Antibody Fv variants against a plant PH domain-containing protein

The starting design is an antibody Fv that sits against loops and strands of a PH domain-containing protein from green plants (Viridiplantae). All structures here are predicted, and every effect on binding is computed from them rather than measured.

Target sequence: MESFTSYFMGKTKEPEGKIEFWNNPERSGWLMKQGEFIKTWRRRWFVLKQGRIFWFKEQQLTPYSKPRGVIPVGGCLTVKGAEDVLNKQFAFELSTNRDTMYFIADTDKEKEDWINAIGRSIVRHSRSVTDDEVLDYDSKRAS

Starting design: VH: QITLKESGPTLVKPTQTLTLTCTFSGFSDPIFDVRASWIRQPPGKALEWLALIDDDYLKANNPSLKSRLTVTKDTSKNQVVLTMTNMDPVDTATYYCARHDRNHYLAYWGQGTLVTVSS VL: DIQMTQSPSSLSTSVGDRVTITCRASQGIGYKLAWYQQKPGKAPKLLIYEADSLQSGVASRFSGSGSGTDFTFTISSLQPEDVATYFCQQSKSSQFTFGQGTKLEIK

This is the structural model for those sequences.
Amino acid sequence: MESFTSYFMGKTKEPEGKIEFWNNPERSGWLMKQGEFIKTWRRRWFVLKQGRIFWFKEQQLTPYSKPRGVIPVGGCLTVKGAEDVLNKQFAFELSTNRDTMYFIADTDKEKEDWINAIGRSIVRHSRSVTDDEVLDYDSKRAS
Amino acid sequence: QITLKESGPTLVKPTQTLTLTCTFSGFSDPIFDVRASWIRQPPGKALEWLALIDDDYLKANNPSLKSRLTVTKDTSKNQVVLTMTNMDPVDTATYYCARHDRNHYLAYWGQGTLVTVSS
Amino acid sequence: DIQMTQSPSSLSTSVGDRVTITCRASQGIGYKLAWYQQKPGKAPKLLIYEADSLQSGVASRFSGSGSGTDFTFTISSLQPEDVATYFCQQSKSSQFTFGQGTKLEIK
């Protein structure tokens, strides 16, 4: 399990059962994820949907599938490469103000695609992005 | 709702092997991952973590006890089993099993079982 | 091995008093610290996880703070049912270690 998602779920009362992780994900695929206590690398099927990242032991998902973990991206600060930090090809990290999770993709393209997808989801679900920033962008384009 | 119960002998002789079983009840959480630990507490002393077995059956043991410890899991019986070899009177303690919550902290504990090691 | 040192080892105060217990880690553990309450003859009960997060069903008079190496556990107003021994525990390492405990009594 991971303390990262449990920490956030303990602080929010969001009903995870409302999100249909088995249908039409924004992105899904295999990644290696580092374990929390026993720091071995474990292959998990990841699903990004509706501001949540879910992971599973198996790729074939049903409404009854049990995720190994869930993290709301709205509490995440950064997603970026971690190849130098871990000395592993195609490594990336996802961070909050307290914890960092580490992943390894199969290829550089998968790494970049996951970073970009998660990054877009963080922006979409972050309370730090305001309508004023969006309006400022539109105003500059009109000039 | 979730309960843990330790079972096994309460008295063992020096050099004998201790086997303790932890049985989980009320275990039906659809996102439940079973990571379990064994912890002991000598009378009047601090808690000492012994071993864990995680949701992938990977194991970690307290290195101060070397290879004396074996932890196994039988999910069909909802049980986690601790085996500790070559018992000595200094191993007299209350032995607890505990389940880690999704935050990896020991949120569910058994009532404990006192194991006395004496001739 | 990460050693956890608690202070004080025992404490005797009055109902309604503020209680403060500290825990120091031998190396940085971030926020990976929990506080447990243990009453005589009972298993420990988790009160605080991740240094400052209150476990579900735990009274709001209990709180925790700190990060890195220095952590504090507080009972804002001591109640008679709070007589117990309190332990900190680090979870940064897969080798969990506990503080030696603080025995709390009422005068």

Numbering runs sequentially along each chain, not by an antibody scheme. Binder residues are marked heavy or light, and all others belong to the target.

At the start, the target's loop residue F37 is surrounded by heavy R35, H100 and H104 and light S91, S94 and F96. In CDR-H2, heavy D54, D55 and D56 form salt bridges with a patch made of the target's R42, R44 and R68. Light Y31, K32, E50 and D52 meet the target loop carrying R98 and D99.

1. What does light Y49F do at a framework position whose tyrosine has no lasting contact with the target? The mutant ranks about level with the starting design, which is kept. The pose shifts, but the phenylalanine finds no steady partner either, suggesting that the hydroxyl matters little in this setting.

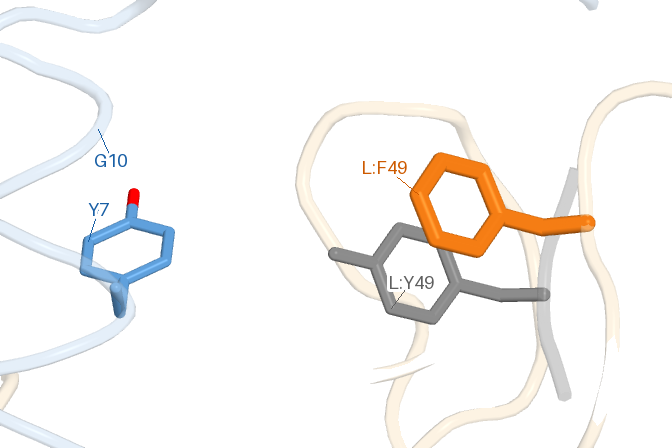
Light Y49F near the target's Y7 and G10, with the old side chain in gray, the new one in orange and target residues in blue. Only one of the repeated predictions is pictured each time, with dashes for its possible hydrogen bonds; the text goes by what most predictions agree on, which may be fewer bonds.

2. How does heavy N103K + light Y31D fare, given that the CDR-H3 asparagine has no regular partner and the CDR-L1 tyrosine lies against R98? It ranks far worse, so the starting design stays. No reliable pose emerges from which to read new contacts. Losing the aromatic surface against R98 may hurt, as may adding an acid near D99, but the lysine could also be responsible.

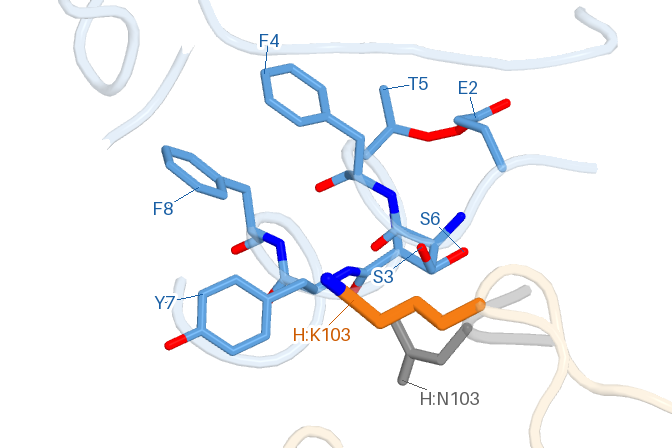
Heavy N103K, laid onto the earlier design's pose, beside target residues E2 through F8.

3. What follows from heavy D56Y + N103R, replacing the aspartate paired with the target's R42, R44 and R68 along with that same asparagine? This mutant ranks far worse than the start and is dropped. Its placement on the target is uncertain. A bulky, neutral tyrosine cannot offset the arginines' charge as a carboxylate does, a plausible cause that cannot be separated from the second substitution.

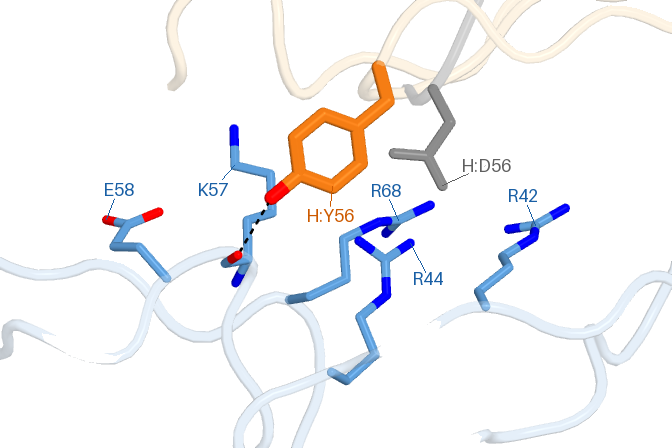
Heavy D56Y with the target's R42, R44, K57, E58 and R68.

4. What about heavy D29G + D56A, where the first aspartate, in CDR-H1, grazes K66 and the second pairs with the arginine patch? The ranking is far worse, and the start remains the best design so far. The prediction settles on no dependable pose. Small and large replacements of heavy D56 have now both fared badly, which points toward the lost charge, though neither came alone.

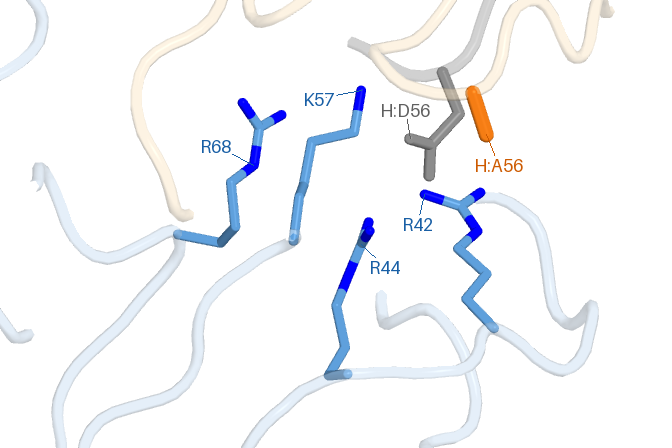
Heavy D56A with the target's R42, R44, K57 and R68.

5. What happens when heavy R35E reverses the charge of a CDR-H1 residue resting on F37? The mutant ranks better and becomes the best design so far. The Fv repositions, and the glutamate just brushes R68. So faint a contact hardly explains the gain. More likely, an acid suits the neighborhood of the target's arginines better than another positive charge does.

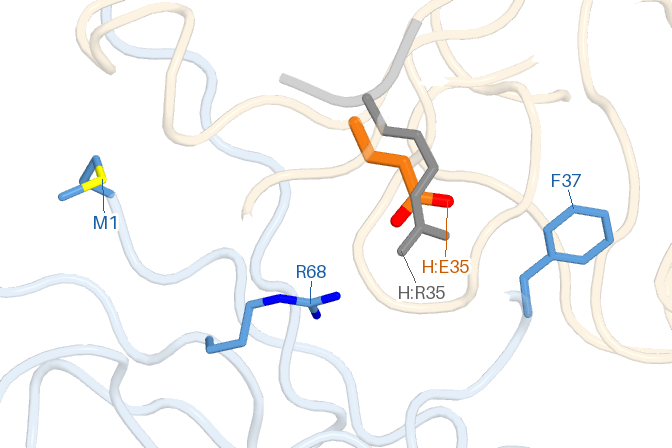
Heavy R35E with the target's M1, F37 and R68.

6. How does heavy L58F + R102G compare, when the CDR-H2 leucine lies against I38 and R42 and the CDR-H3 arginine against Y7? The ranking is essentially unchanged, and neither substitution is kept. In a shifted pose, the phenylalanine covers I38, T40 and R42, while the glycine only skims S6 and Y7. A gain at one site may cancel a loss at the other, or both may simply be tolerant.

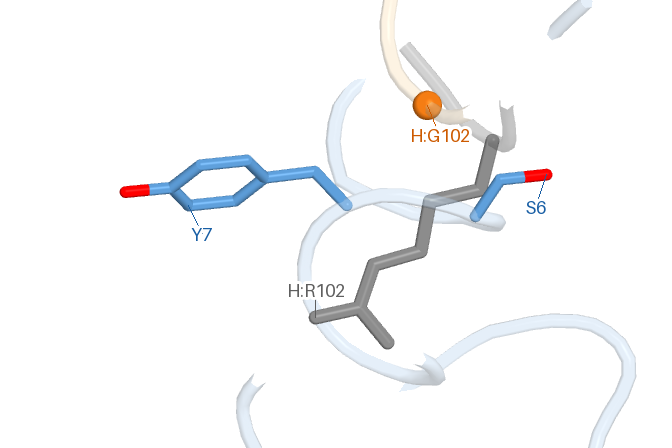
Heavy R102G beside the target's S6 and Y7, with the old binder laid onto the new pose.

7. What comes of heavy F32D + light S94L, where the CDR-H1 phenylalanine lightly touches K57 and the CDR-L3 serine now only grazes F37? This pair ranks better, and both substitutions are carried forward. The leucine presses against F37, while the aspartate still scarcely reaches K57. Elsewhere, heavy E35 comes to rest on F37 and heavy D55 gains a salt bridge to R44. Fuller nonpolar cover for the F37 ring is a likely benefit, though extra negative charge near K57 may contribute.

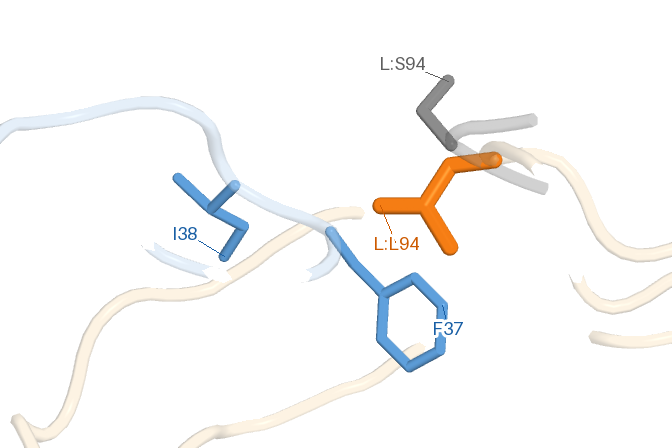
Light S94L with the target's F37 and I38.

8. What is the effect of heavy D56E, which adds one methylene to the acid now bridging to R42 and R44? It ranks far worse than the best design so far, and the aspartate stays. The pose moves and the glutamate holds no steady contact. Heavy D54 trades R42 for R68, heavy D33 loses its salt bridge to K57, and heavy E35 leaves F37. Since this lone substitution preserves charge, the site appears to depend on the shorter reach of aspartate.

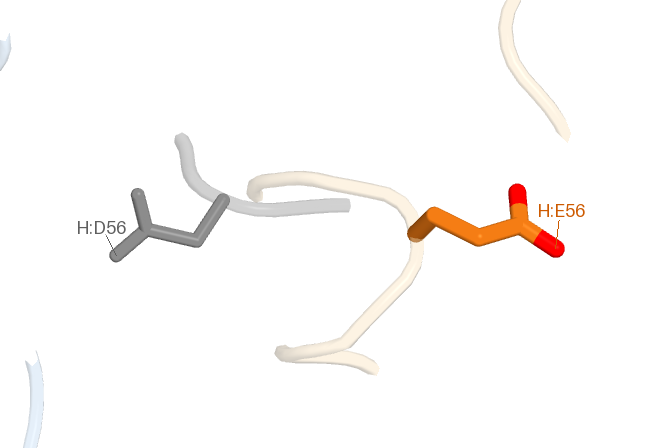
Heavy D56E, with the old binder laid onto the new pose and no target residue drawn.

9. Where does heavy L58G + R102F + H104R land? Beforehand, the leucine lies on I38 and R42, the arginine hydrogen-bonds to the backbone of P67, and the CDR-H3 histidine rests on E36 and F37. The mutant ranks about the same and is not adopted. The phenylalanine nestles among T5, M9, P67, R68, G69 and V70, and heavy D56 adds packing against R42. However, the glycine hardly reaches I38, and the new arginine, while still on F37, puts positive charge near R68. Repulsion and lost packing may offset the broad aromatic contact.

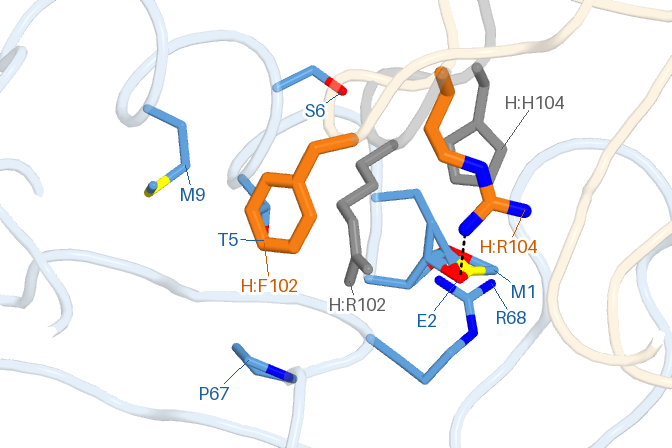
Heavy R102F + H104R with target residues including T5, M9, P67 and R68.

10. How does the design respond to heavy R102W + N103I + light E50R? The heavy arginine and asparagine hydrogen-bond to the backbones of P67 and Y7 respectively, and the CDR-L2 glutamate makes a backbone hydrogen bond with R98 while lying near the like-charged D99. The result ranks far worse and is set aside. Light R50 keeps that hydrogen bond and pairs with D99, but the pose shifts, with the tryptophan on F4, the isoleucine just reaching T5, and heavy L52 off F37. Losing the CDR-H3 hydrogen bonds and disturbing the fit may outweigh the new salt bridge, though no single substitution can be blamed.

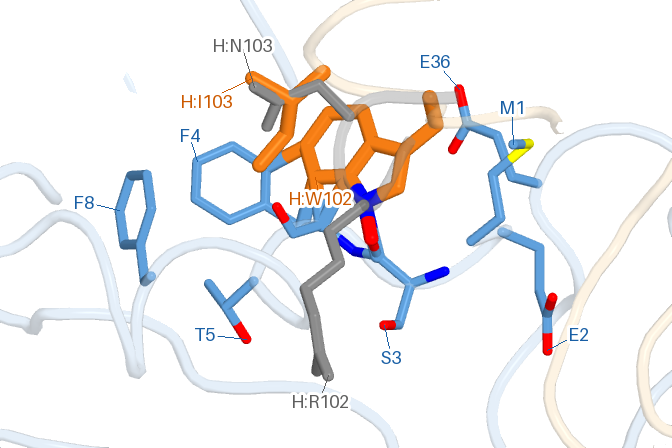
Heavy R102W + N103I with target residues including F4, T5 and E36, the old binder laid onto the new pose.

11. What does light E50A + D52S do to CDR-L2, where the glutamate has its backbone hydrogen bond with R98 and the aspartate a salt bridge to it? The mutant ranks worse, so both acids remain. In the altered pose, the alanine only brushes R98 and the serine has no stable partner. Easing the repulsion with D99 apparently does not repay the lost hold on R98.

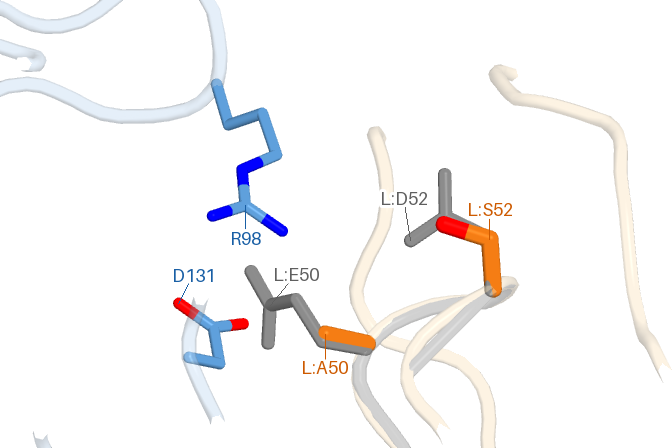
Light E50A + D52S with the target's R98 and D131, the old binder laid onto the new pose.

12. And heavy K59Y + light F96H, replacing a CDR-H2 lysine that skims I38 and a CDR-L3 phenylalanine set against F37? This combination ranks far worse and is discarded. The complex cannot be modelled with confidence. A smaller, more polar histidine probably makes a poorer neighbor for F37, although the tyrosine may share the blame.

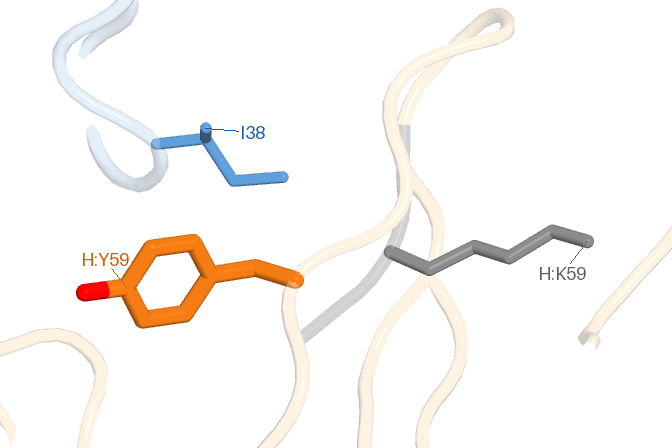
Heavy K59Y beside the target's I38.

13. What results from heavy Y57N + R102L + light L54G, where the arginine bonds to the P67 backbone and neither the CDR-H2 tyrosine nor the CDR-L2 leucine steadily touches the target? The mutant ranks better and takes over as the best design so far. Heavy L102 lies against R68, the other new residues stay out of steady contact, and heavy L58 loses its packing on R42. Leucine may suit the aliphatic stem of R68 without bringing positive charge, but indirect effects of the other substitutions cannot be excluded.

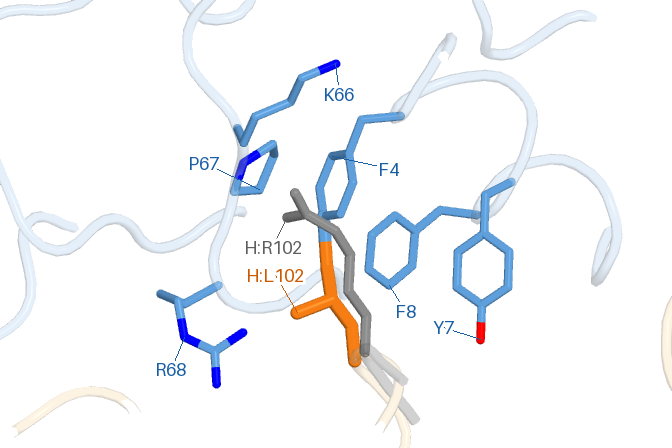
Heavy R102L with target residues including Y7, K66, P67 and R68.

14. How does heavy D56E + K59R + L102T turn out, with the aspartate bridging to R42 and R44, the lysine grazing I38 and the leucine resting on R68? It ranks worse, and none of it is kept. The glutamate retains the salt bridge to R44 but merely leans on R42, and the threonine makes only glancing contact with P67 and R68. The arginine still just grazes I38, while heavy L58 picks up T40. The result fits a preference for heavy D56, with reduced packing on R68 as a possible further cost.

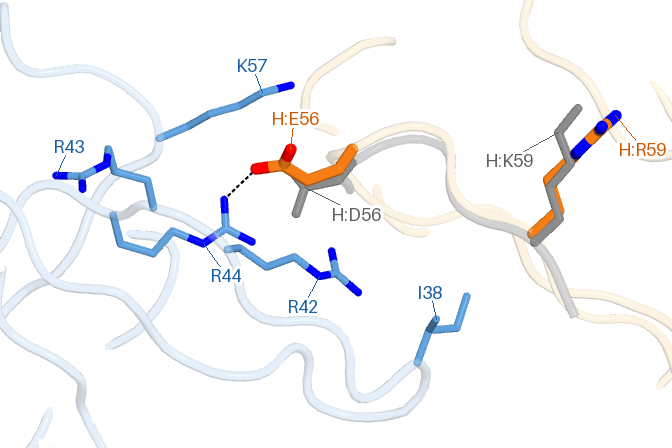
Heavy D56E + K59R with target residues including I38, R42 and R44.

The best design overall is mutant 13, which carries heavy F32D + R35E + Y57N + R102L and light L54G + S94L. It ranks far better than the start, and its interface is predicted with confidence.

Final design: VH: QITLKESGPTLVKPTQTLTLTCTFSGFSDPIDDVEASWIRQPPGKALEWLALIDDDNLKANNPSLKSRLTVTKDTSKNQVVLTMTNMDPVDTATYYCARHDLNHYLAYWGQGTLVTVSS VL: DIQMTQSPSSLSTSVGDRVTITCRASQGIGYKLAWYQQKPGKAPKLLIYEADSGQSGVASRFSGSGSGTDFTFTISSLQPEDVATYFCQQSKSLQFTFGQGTKLEIK

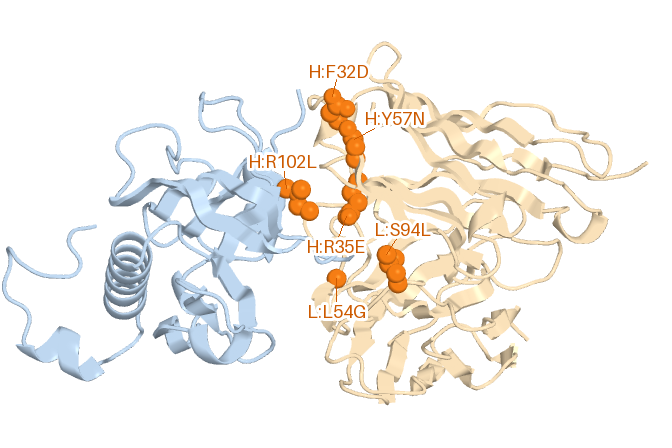
The whole final complex, with the target in pale blue, the binder in pale orange and side chains that differ from the start as orange spheres.

What does this target want from a binder? The predictions favor an acidic heavy-chain surface facing its basic residues: heavy D54, D55 and D56 against the target's R42, R44 and R68, and heavy D33 against K57. Heavy position 56 does best as aspartate, and heavy 35 prefers glutamate to arginine. Around F37, they favor close, largely nonpolar packing from light L94 and F96 and heavy L52, joined by heavy E35 and H104. At the other loop, they favor keeping light Y31, E50 and D52 on the target's R98, with light K32 pairing with its E36 and D99. Heavy 58 and 102 appear more tolerant, with leucine at both in the best design.

The clearest thing to avoid is replacing heavy D56, even with glutamate. Mutants that strip the light-chain partners of R98, put histidine at light 96 or replace heavy N103 also rank worse, though each of those changes came with other substitutions.